The target was Elicitor-responsive protein 3 from Oryza sativa subsp. indica: MVQGTLEVLLVGAKGLENTDYLCNMDPYAVLKCRSQEQKSSVASGKGSDPEWNETFMFSVTHNATELIIKLMDSDSGTDDDFVGEATISLEAIYTEGSIPPTVYNVVKEEEYRGEIKVGLTFTPEDDRDRGLSEEDIGGWKQSS

The starting binder was a nanobody, numbered sequentially along its chain: EVQLLESGGGEVQPGGSLRLSCAASGFTFSGYTMSWYRQAPGKQREWVSVIFINGPAWYAESVKGRFTISRDNAKNTLYLQMSSLRAEDTAVYYCAKTGYTPTGIKIYWGQGTLVTVKP

Predicted starting complex, target first:
């Protein structure tokens, strides 16, 4: 059983379109891997071309086959709009160890809504010693 | 408590080189992704580079090919080798550790070290 840490660099997105609104967007990303979910900061003032350069950690096993990144438009005082999502296959990362920042399509209802740029790395952990814990919700460690 | 202490800043001529260091303590350094940020006068702090736990490194487009991030896990030290420096690289440079909570990201900052590239 392959266990380890998946690290994600969310570089940014380009050409995001939210056809439901005419205003500038304040996008943020929700990253989901199996039962784990993490959110980026809101990219205020960047409109359709947000830049994050933020990293995320997930505890994974070989049965985690995809990373889903949902793009949302933050809207003060009302519900946030769903812009679209990208689905990134994780099969290659378990053998490659690292995939440099790569562009993926953002899609809503099978329509193109822009693209995101995402880098991935995978660090295997000792096979004998990994139980699931509170790190399952985001994966981090604290020591002296 | 997380402590990050940058050093190595100074004045340099355009085209020059500097190496920044960041001494880390209060956490298991080898278990965390580490980053450099910078803040030019009158501007927001911006990301420069990241190095992952297993060694891969990525860079902002503005510094790609000129800066190299590295880490020495035995010394708990993060480095930024800067070359071909330009006036627009003038900034306070910050070492950063990303922390994770169930609801989001928390970034721990160092005190910063000033790099001045004279025009």
């Amino acid at each position: 059983m392959v266990q380890g840490t998946l690290e994600v660099l969310l570089v940014g997105a380009k050409g995001l379109e939210n056809t439901d609104y005419l205003c500038n967007m304040d996008p943020y990303a929700v990253l989901k891997c199996r039962s784990q979910e993490q959110k980026s900061s809101v990219a205020s003032g960047k409109g359709s071309d947000p830049e994050w350069n933020e990293t995320f950690m997930f505890s994974v096993t070989h049965n985690a086959t995809e990373l889903i990144i949902k793009l949302m438009d933050s809207d003060s005082g009302t519900d946030d709009d769903f812009v679209g999502e990208a689905t990134i296959s994780l099969e290659a990362i378990y053998t490659e160890g690292s995939i440099p920042p790569t562009v993926y399509n953002v899609v809503k209802e099978e329509e193109y809504r822009g693209e995101i740029k995402v880098g991935l790395t995978f660090t295997p952990e000792d096979d004998r010693d990994r139980g699931l814990s509170e790190e399952d919700i985001g994966g981090w460690k604290q020591s002296s | 408590e997380v402590q990050l202490l940058e050093s190595g800043g100074g004045e340099v001529q355009p085209g020059g080189s500097l190496r920044l260091s960041c001494a880390a303590s209060g956490f298991t350094f080898s278990g965390y992704t580490m980053s450099w940020y910078r803040q030019a006068p009158g501007k927001q702090r911006e990301w420069v580079s990241v190095i992952f736990i297993n060694g891969p490194a990525w860079y902002a487009e503005s510094v790609k090919g000129r800066f190299t991030i590295s880490r020495d896990n035995a010394k708990n030290t993060l480095y930024l080798q800067m070359s071909s420096l330009r006036a627009e690289d003038t900034a306070v440079y910050y070492c950063a550790k990303t922390g994770y909570t169930p609801t989001g990201i928390k970034i721990y900052w160092g005190q910063g070290t000033l790099v001045t590239v004279k025009p």

All structures and outcomes described here were computed, not measured.

The first trial made four changes to the starting binder: P56I in CDR2, and T98N, T101S and I105S in CDR3. Pro56 had rested on target Thr121, Thr98 had grazed target Thr55, Thr101 had lacked a steady partner, and Ile105 had lain against target Glu54 and Phe56. The model predicted a stronger interface, and this variant became the reference, the design on which further changes were made. In a shifted pose, Asn98 hydrogen-bonded to target Thr55, while Ile56 and Ser105 made only light contact and Ser101 none that persisted. Binder Asn54 gained a hydrogen bond to target Thr121, though binder Tyr100 lost contacts with target Thr55. The new polar pairings may have helped, but no single change could be credited.

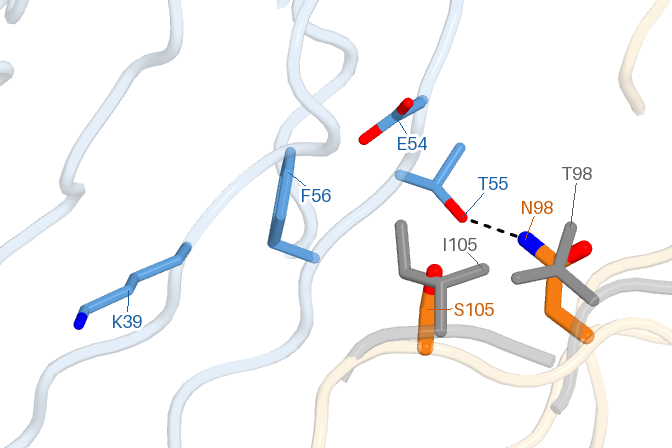
I105S and T98N near target Lys39, Glu54, Thr55 and Phe56, with old side chains gray, new ones orange and target residues blue. The close-ups each come from a single predicted structure, whose polar contacts are dashed; the description keeps to bonds found in a majority of the models.

The second trial made P102S in CDR3, where the proline had no lasting target contact. Judged against the reference, predicted binding was about the same, and the change was not kept. Ser102 brushed target Glu37 as the pose moved, and binder Tyr100 and Ser105 gained hydrogen bonds, apparently to no net benefit.

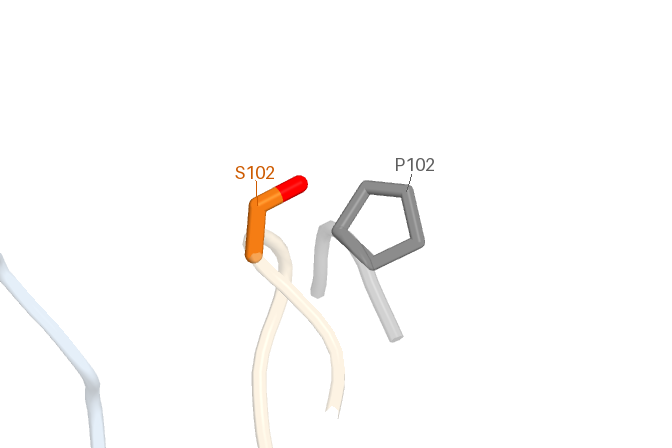
P102S, with the old binder laid onto the new pose and no target residue close enough to draw.

The third trial made T33A in CDR1, where the threonine had hydrogen-bonded to target Glu7. The binder's predicted hold became far tighter, and the variant became the reference. Ala33 only skimmed target Glu7 and Thr55, but binder Ile53 now packed against target Thr5 and Thr123. A smaller side chain may have let CDR2 settle against the target's strands, outweighing the lost hydrogen bond.

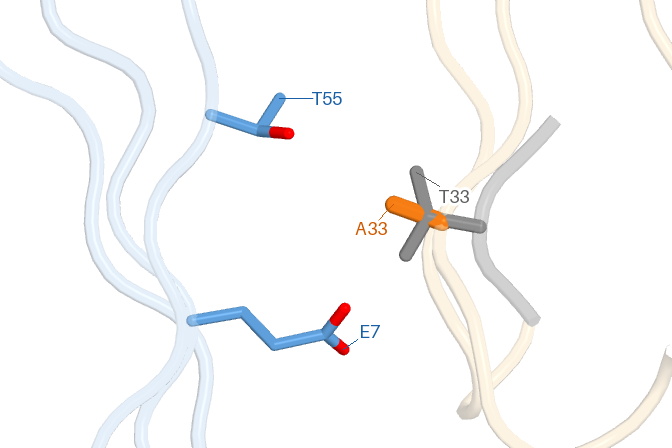
T33A beside target Glu7 and Thr55.

The fourth trial, A33S, added a hydroxyl to the alanine that skimmed target Glu7 and Thr55. The model indicated a weaker interface, so alanine stayed. Ser33 hydrogen-bonded to target Thr55, while binder Tyr100 lost its packing against target Gln38. A hydroxyl must shed water to enter an interface, and with both serine and threonine here, the resulting bond may not have repaid that cost.

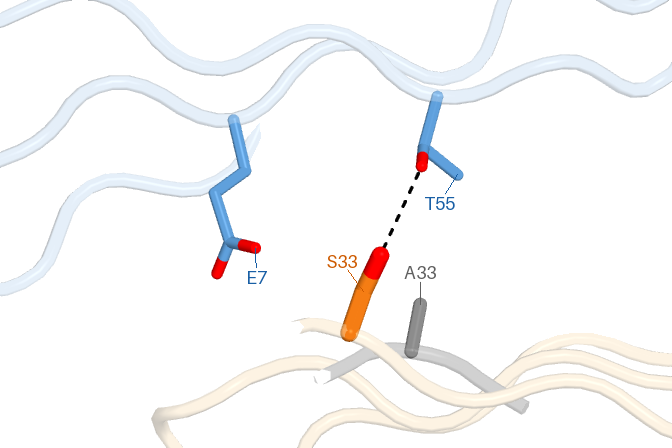
A33S beside target Glu7 and Thr55.

The fifth trial made G104E in CDR3, where glycine had lightly touched target Lys39. Relative to the reference, computed binding diminished, and the change was dropped. Glu104 only grazed that lysine despite its opposite charge. Binder Ser105 gained contacts with target Ser41 and Glu54 but lost its backbone pairing with target Lys39, which may have depended on glycine's flexibility.

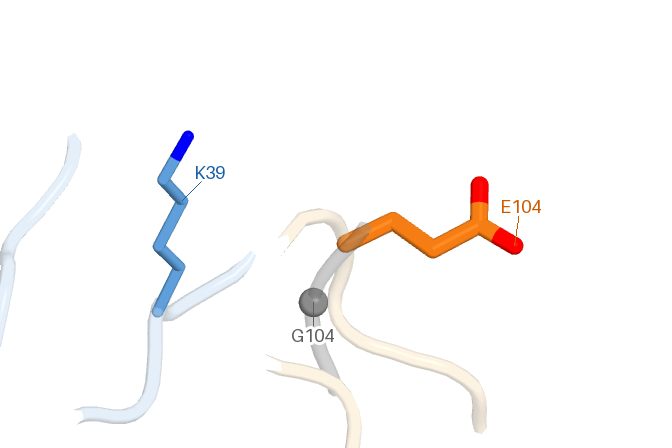
G104E beside target Lys39.

The sixth trial, G99D, replaced a CDR3 glycine that had no steady target partner. The modelled hold was slightly tighter, and this variant became the reference. Asp99 also made no lasting contact. Elsewhere, binder Gln44 hydrogen-bonded to target Lys46, binder Asn98 packed against target Glu54, and binder Ser101 paired backbones with target Lys39. The benefit was probably indirect, perhaps arising from the loop's shape.

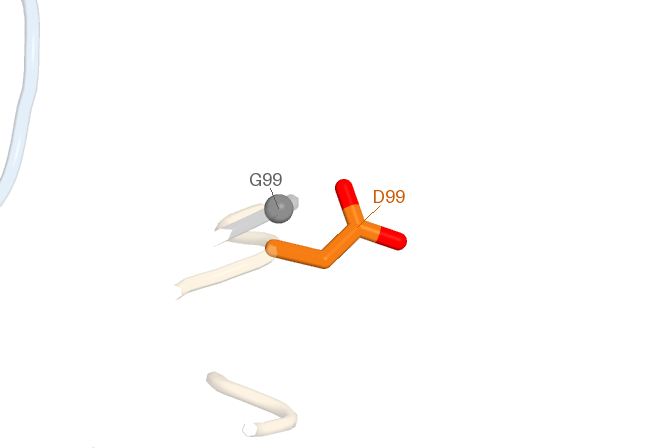
G99D, with no target residue near enough to draw.

The seventh trial made S105Y in CDR3. The serine had paired backbones with target Lys39, rested on target Ser40 and hydrogen-bonded to target Glu54. According to the model, the interface weakened, and serine was retained. Tyr105 spread over target Ser40, Ser41, Glu54 and Phe56 but made neither of serine's bonds. In the binder's framework, Tyr37 lost its hydrogen bond to the backbone of target Asn53, and Gln44 its bond to target Lys46. Broader packing seemed a poor substitute for these polar links.

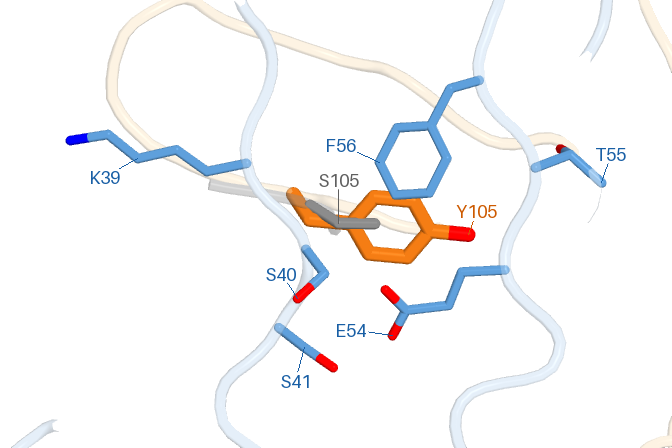
S105Y among target Lys39, Ser40, Ser41, Glu54, Thr55 and Phe56.

The eighth trial applied P102S to the current reference, whose proline grazed target Glu37, Gln38 and Lys39. Against this reference, predicted binding was diminished, and proline stayed. Ser102 kept the same light contacts, but the framework bonds from Tyr37 and Gln44 disappeared. Since this change had earlier been neutral, proline's rigidity may have mattered more once Ala33 and Asp99 were present.

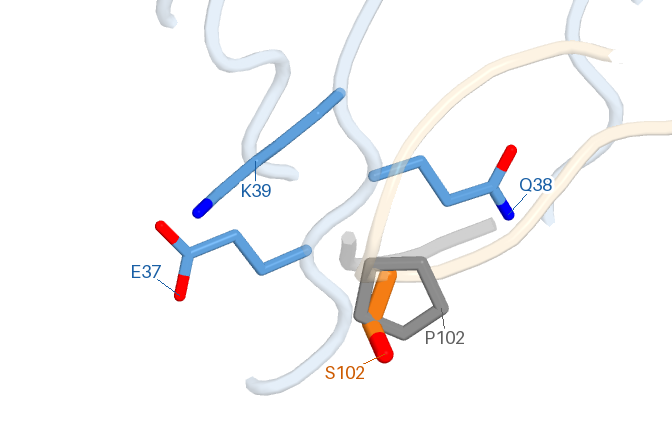
P102S beside target Glu37, Gln38 and Lys39.

The ninth trial, G104N, replaced the glycine that now brushed target Lys39 and Ser40. The expected effect was a looser hold, and the change was set aside. Asn104 found no stable partner, the pose shifted, and binder Ala33 and Trp58 lost packing against target Thr55 and Ile99, respectively. Together with the glutamate result, this suggested that the loop relied on glycine's small size or backbone freedom.

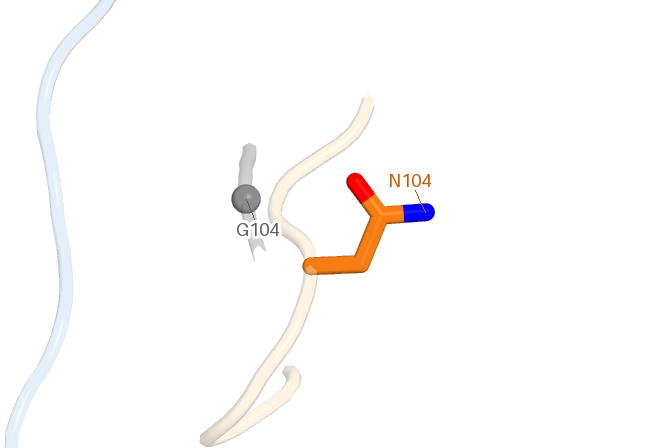
G104N, with the old binder laid onto the new pose and no target residue within drawing range.

The tenth trial made T103P in CDR3, where threonine had made glancing contact with target Lys39. The model predicted a weaker interface, leaving the reference unchanged. Pro103 touched the lysine just as lightly, but the bonds from binder Tyr37 and Gln44 were lost, as was the packing of binder Ile53 against target Thr123. Proline restricts the backbone and removes an amide hydrogen, either of which might have altered the binder's seating.

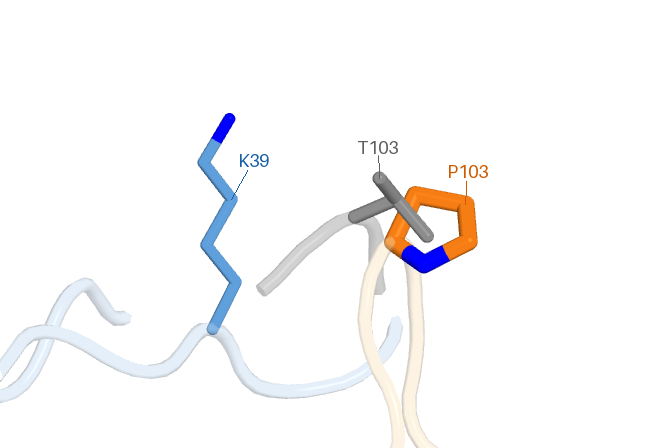
T103P beside target Lys39.

The eleventh trial combined A33T, N54T, W58M and S105E. Ala33 had rested on target Thr55, and Ser105 had engaged target Lys39, Ser40 and Glu54. In CDR2, Asn54 had hydrogen-bonded to target Thr121 and Thr123, and Trp58 had covered a nonpolar patch around target Leu9 and Pro100. Compared with the reference, computed binding was greatly diminished, and none of the changes was kept. The model gave no reliable pose, so contacts could not explain the result or assign it to one change.

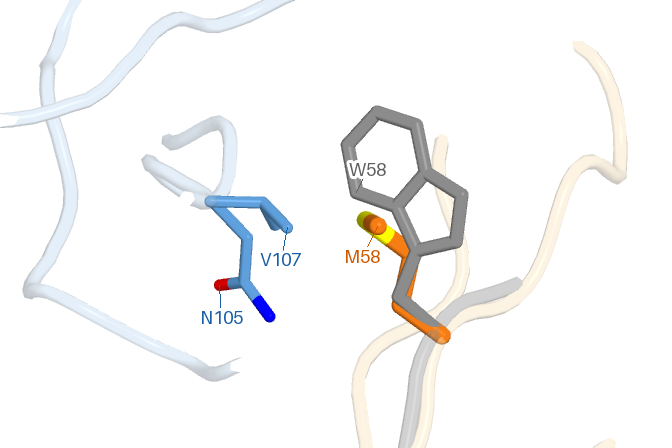
W58M, with the old binder laid onto the new pose and target Asn105 and Val107 drawn.

The twelfth trial made N98H in CDR3. The asparagine had packed against target Glu54 and Thr55 and hydrogen-bonded to the latter's backbone and side chain. The predicted hold was neither clearly tighter nor looser, so the reference stood. His98 lay against target Thr55 without those bonds. New packing elsewhere, of binder Val50 and Phe52 against target Leu9 and binder Ile53 against target Met57, may have compensated.

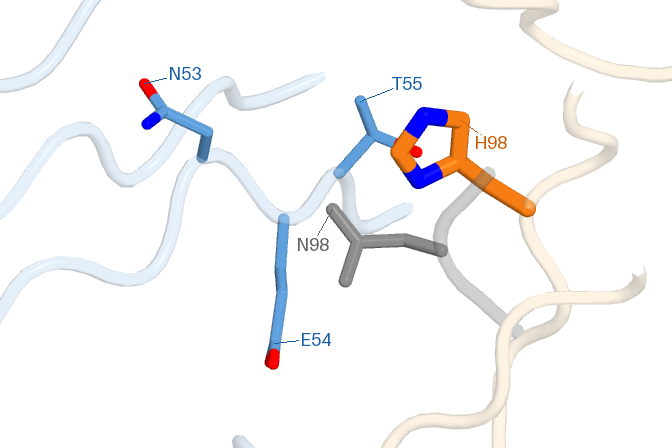
N98H beside target Asn53, Glu54 and Thr55.

The thirteenth trial combined A33S, I53L, Y100F and S105P. Ala33 and Ser105 had the same partners as before. Ile53 in CDR2 had contacted target Thr5, Glu7 and Thr123, and Tyr100 in CDR3 had lain across target Gln38, Thr55, Phe56 and Met57. The model indicated a far weaker interface, and the set was discarded. In a shifted pose, Ser33 bonded to target Thr55, Leu53 retained only target Glu7, and Phe100 only target Gln38 and Met57. Pro105 packed against the target without serine's hydrogen bonds. Several losses probably added up, although only A33S had been tested alone.

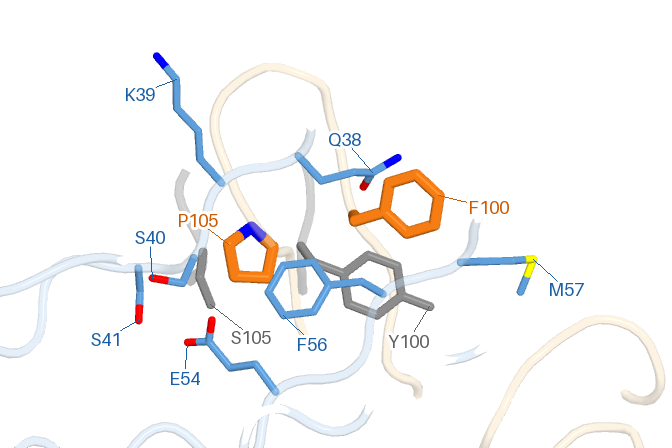
S105P and Y100F among target Gln38, Lys39, Ser40, Ser41, Glu54, Phe56 and Met57.

The fourteenth trial made W58L in CDR2, where tryptophan had covered target Leu9, Ile99, Pro100, Pro101, Gly119 and Leu120. Judged against the reference, predicted binding fell sharply, and tryptophan stayed. Leu58 reached only target Leu9 and Pro101, the pose moved, and binder Asn54 lost its bond to target Thr121. Leucine, though hydrophobic, was probably too small to span the patch as the broad indole ring had.

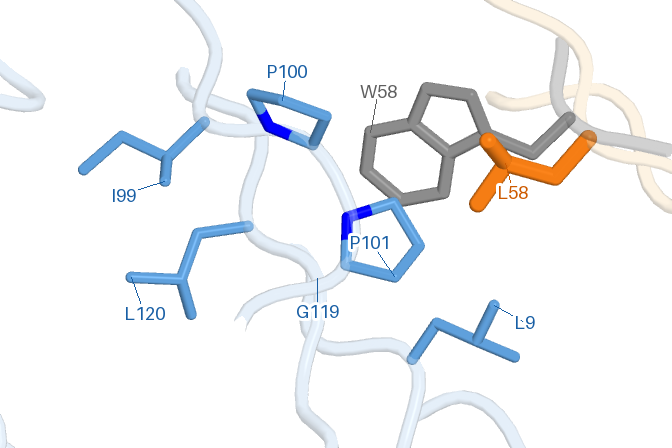
W58L against target Leu9, Ile99, Pro100, Pro101, Gly119 and Leu120.

The fifteenth trial, S105K, replaced the serine that engaged target Lys39, Ser40 and Glu54. The modelled hold was slightly looser, and the change was not adopted. Lys105 packed against target Ser40, Ser41, Glu54 and Phe56 and hydrogen-bonded to the backbone of target Thr55, while binder Asn98 lost its own bond to that backbone. Like tyrosine, lysine gave up serine's bonds, though its new bond and its charge near target Glu54 may have softened the loss.

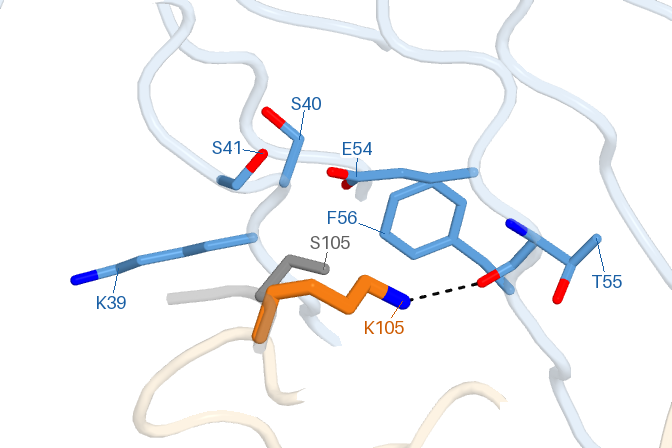
S105K among target Lys39, Ser40, Ser41, Glu54, Thr55 and Phe56.

The best design was that of the sixth trial, carrying T33A, P56I, T98N, G99D, T101S and I105S. It was predicted to bind far better than the start, with a confidently modelled interface.

Its sequence was: EVQLLESGGGEVQPGGSLRLSCAASGFTFSGYAMSWYRQAPGKQREWVSVIFINGIAWYAESVKGRFTISRDNAKNTLYLQMSSLRAEDTAVYYCAKNDYSPTGSKIYWGQGTLVTVKP

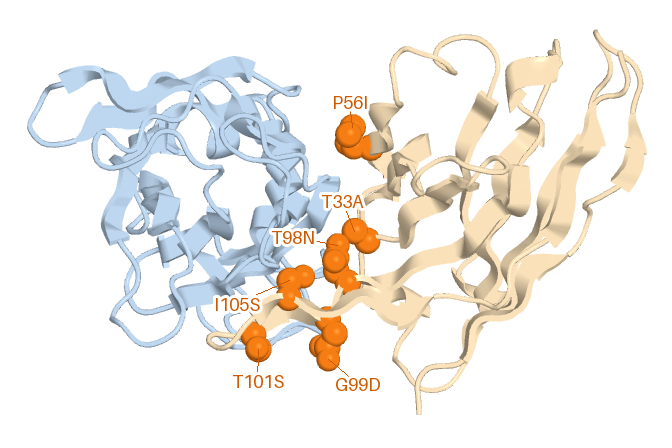
The whole final complex, with the target pale blue, the binder pale orange and side chains that differ from the start as orange spheres.

Against this target, the predictions favored a large aromatic side chain at binder position 58, where tryptophan covered the patch around target Leu9 and Pro100. They favored small residues at other binder positions: nonpolar alanine at 33 against target Thr55, glycine at 104, and serine at 105, bonded to target Lys39 and Glu54. The modelled interface also rested on packing by binder Trp47, Phe52, Ile53 and Tyr100 and on hydrogen bonds from binder Tyr37, Gln44, Asn54 and Ser101, though none of these was varied alone. In CDR3, position 98 accepted asparagine or histidine, and aspartate at 99 helped slightly.

The predictions argued against a hydroxyl at binder position 33, a smaller side chain at 58, and larger ones at 104 or 105. They also disfavored adding proline at 103 or, in the best design, replacing it with serine at 102. An added contact was often not enough to improve predicted binding when existing packing or hydrogen bonds were lost with it.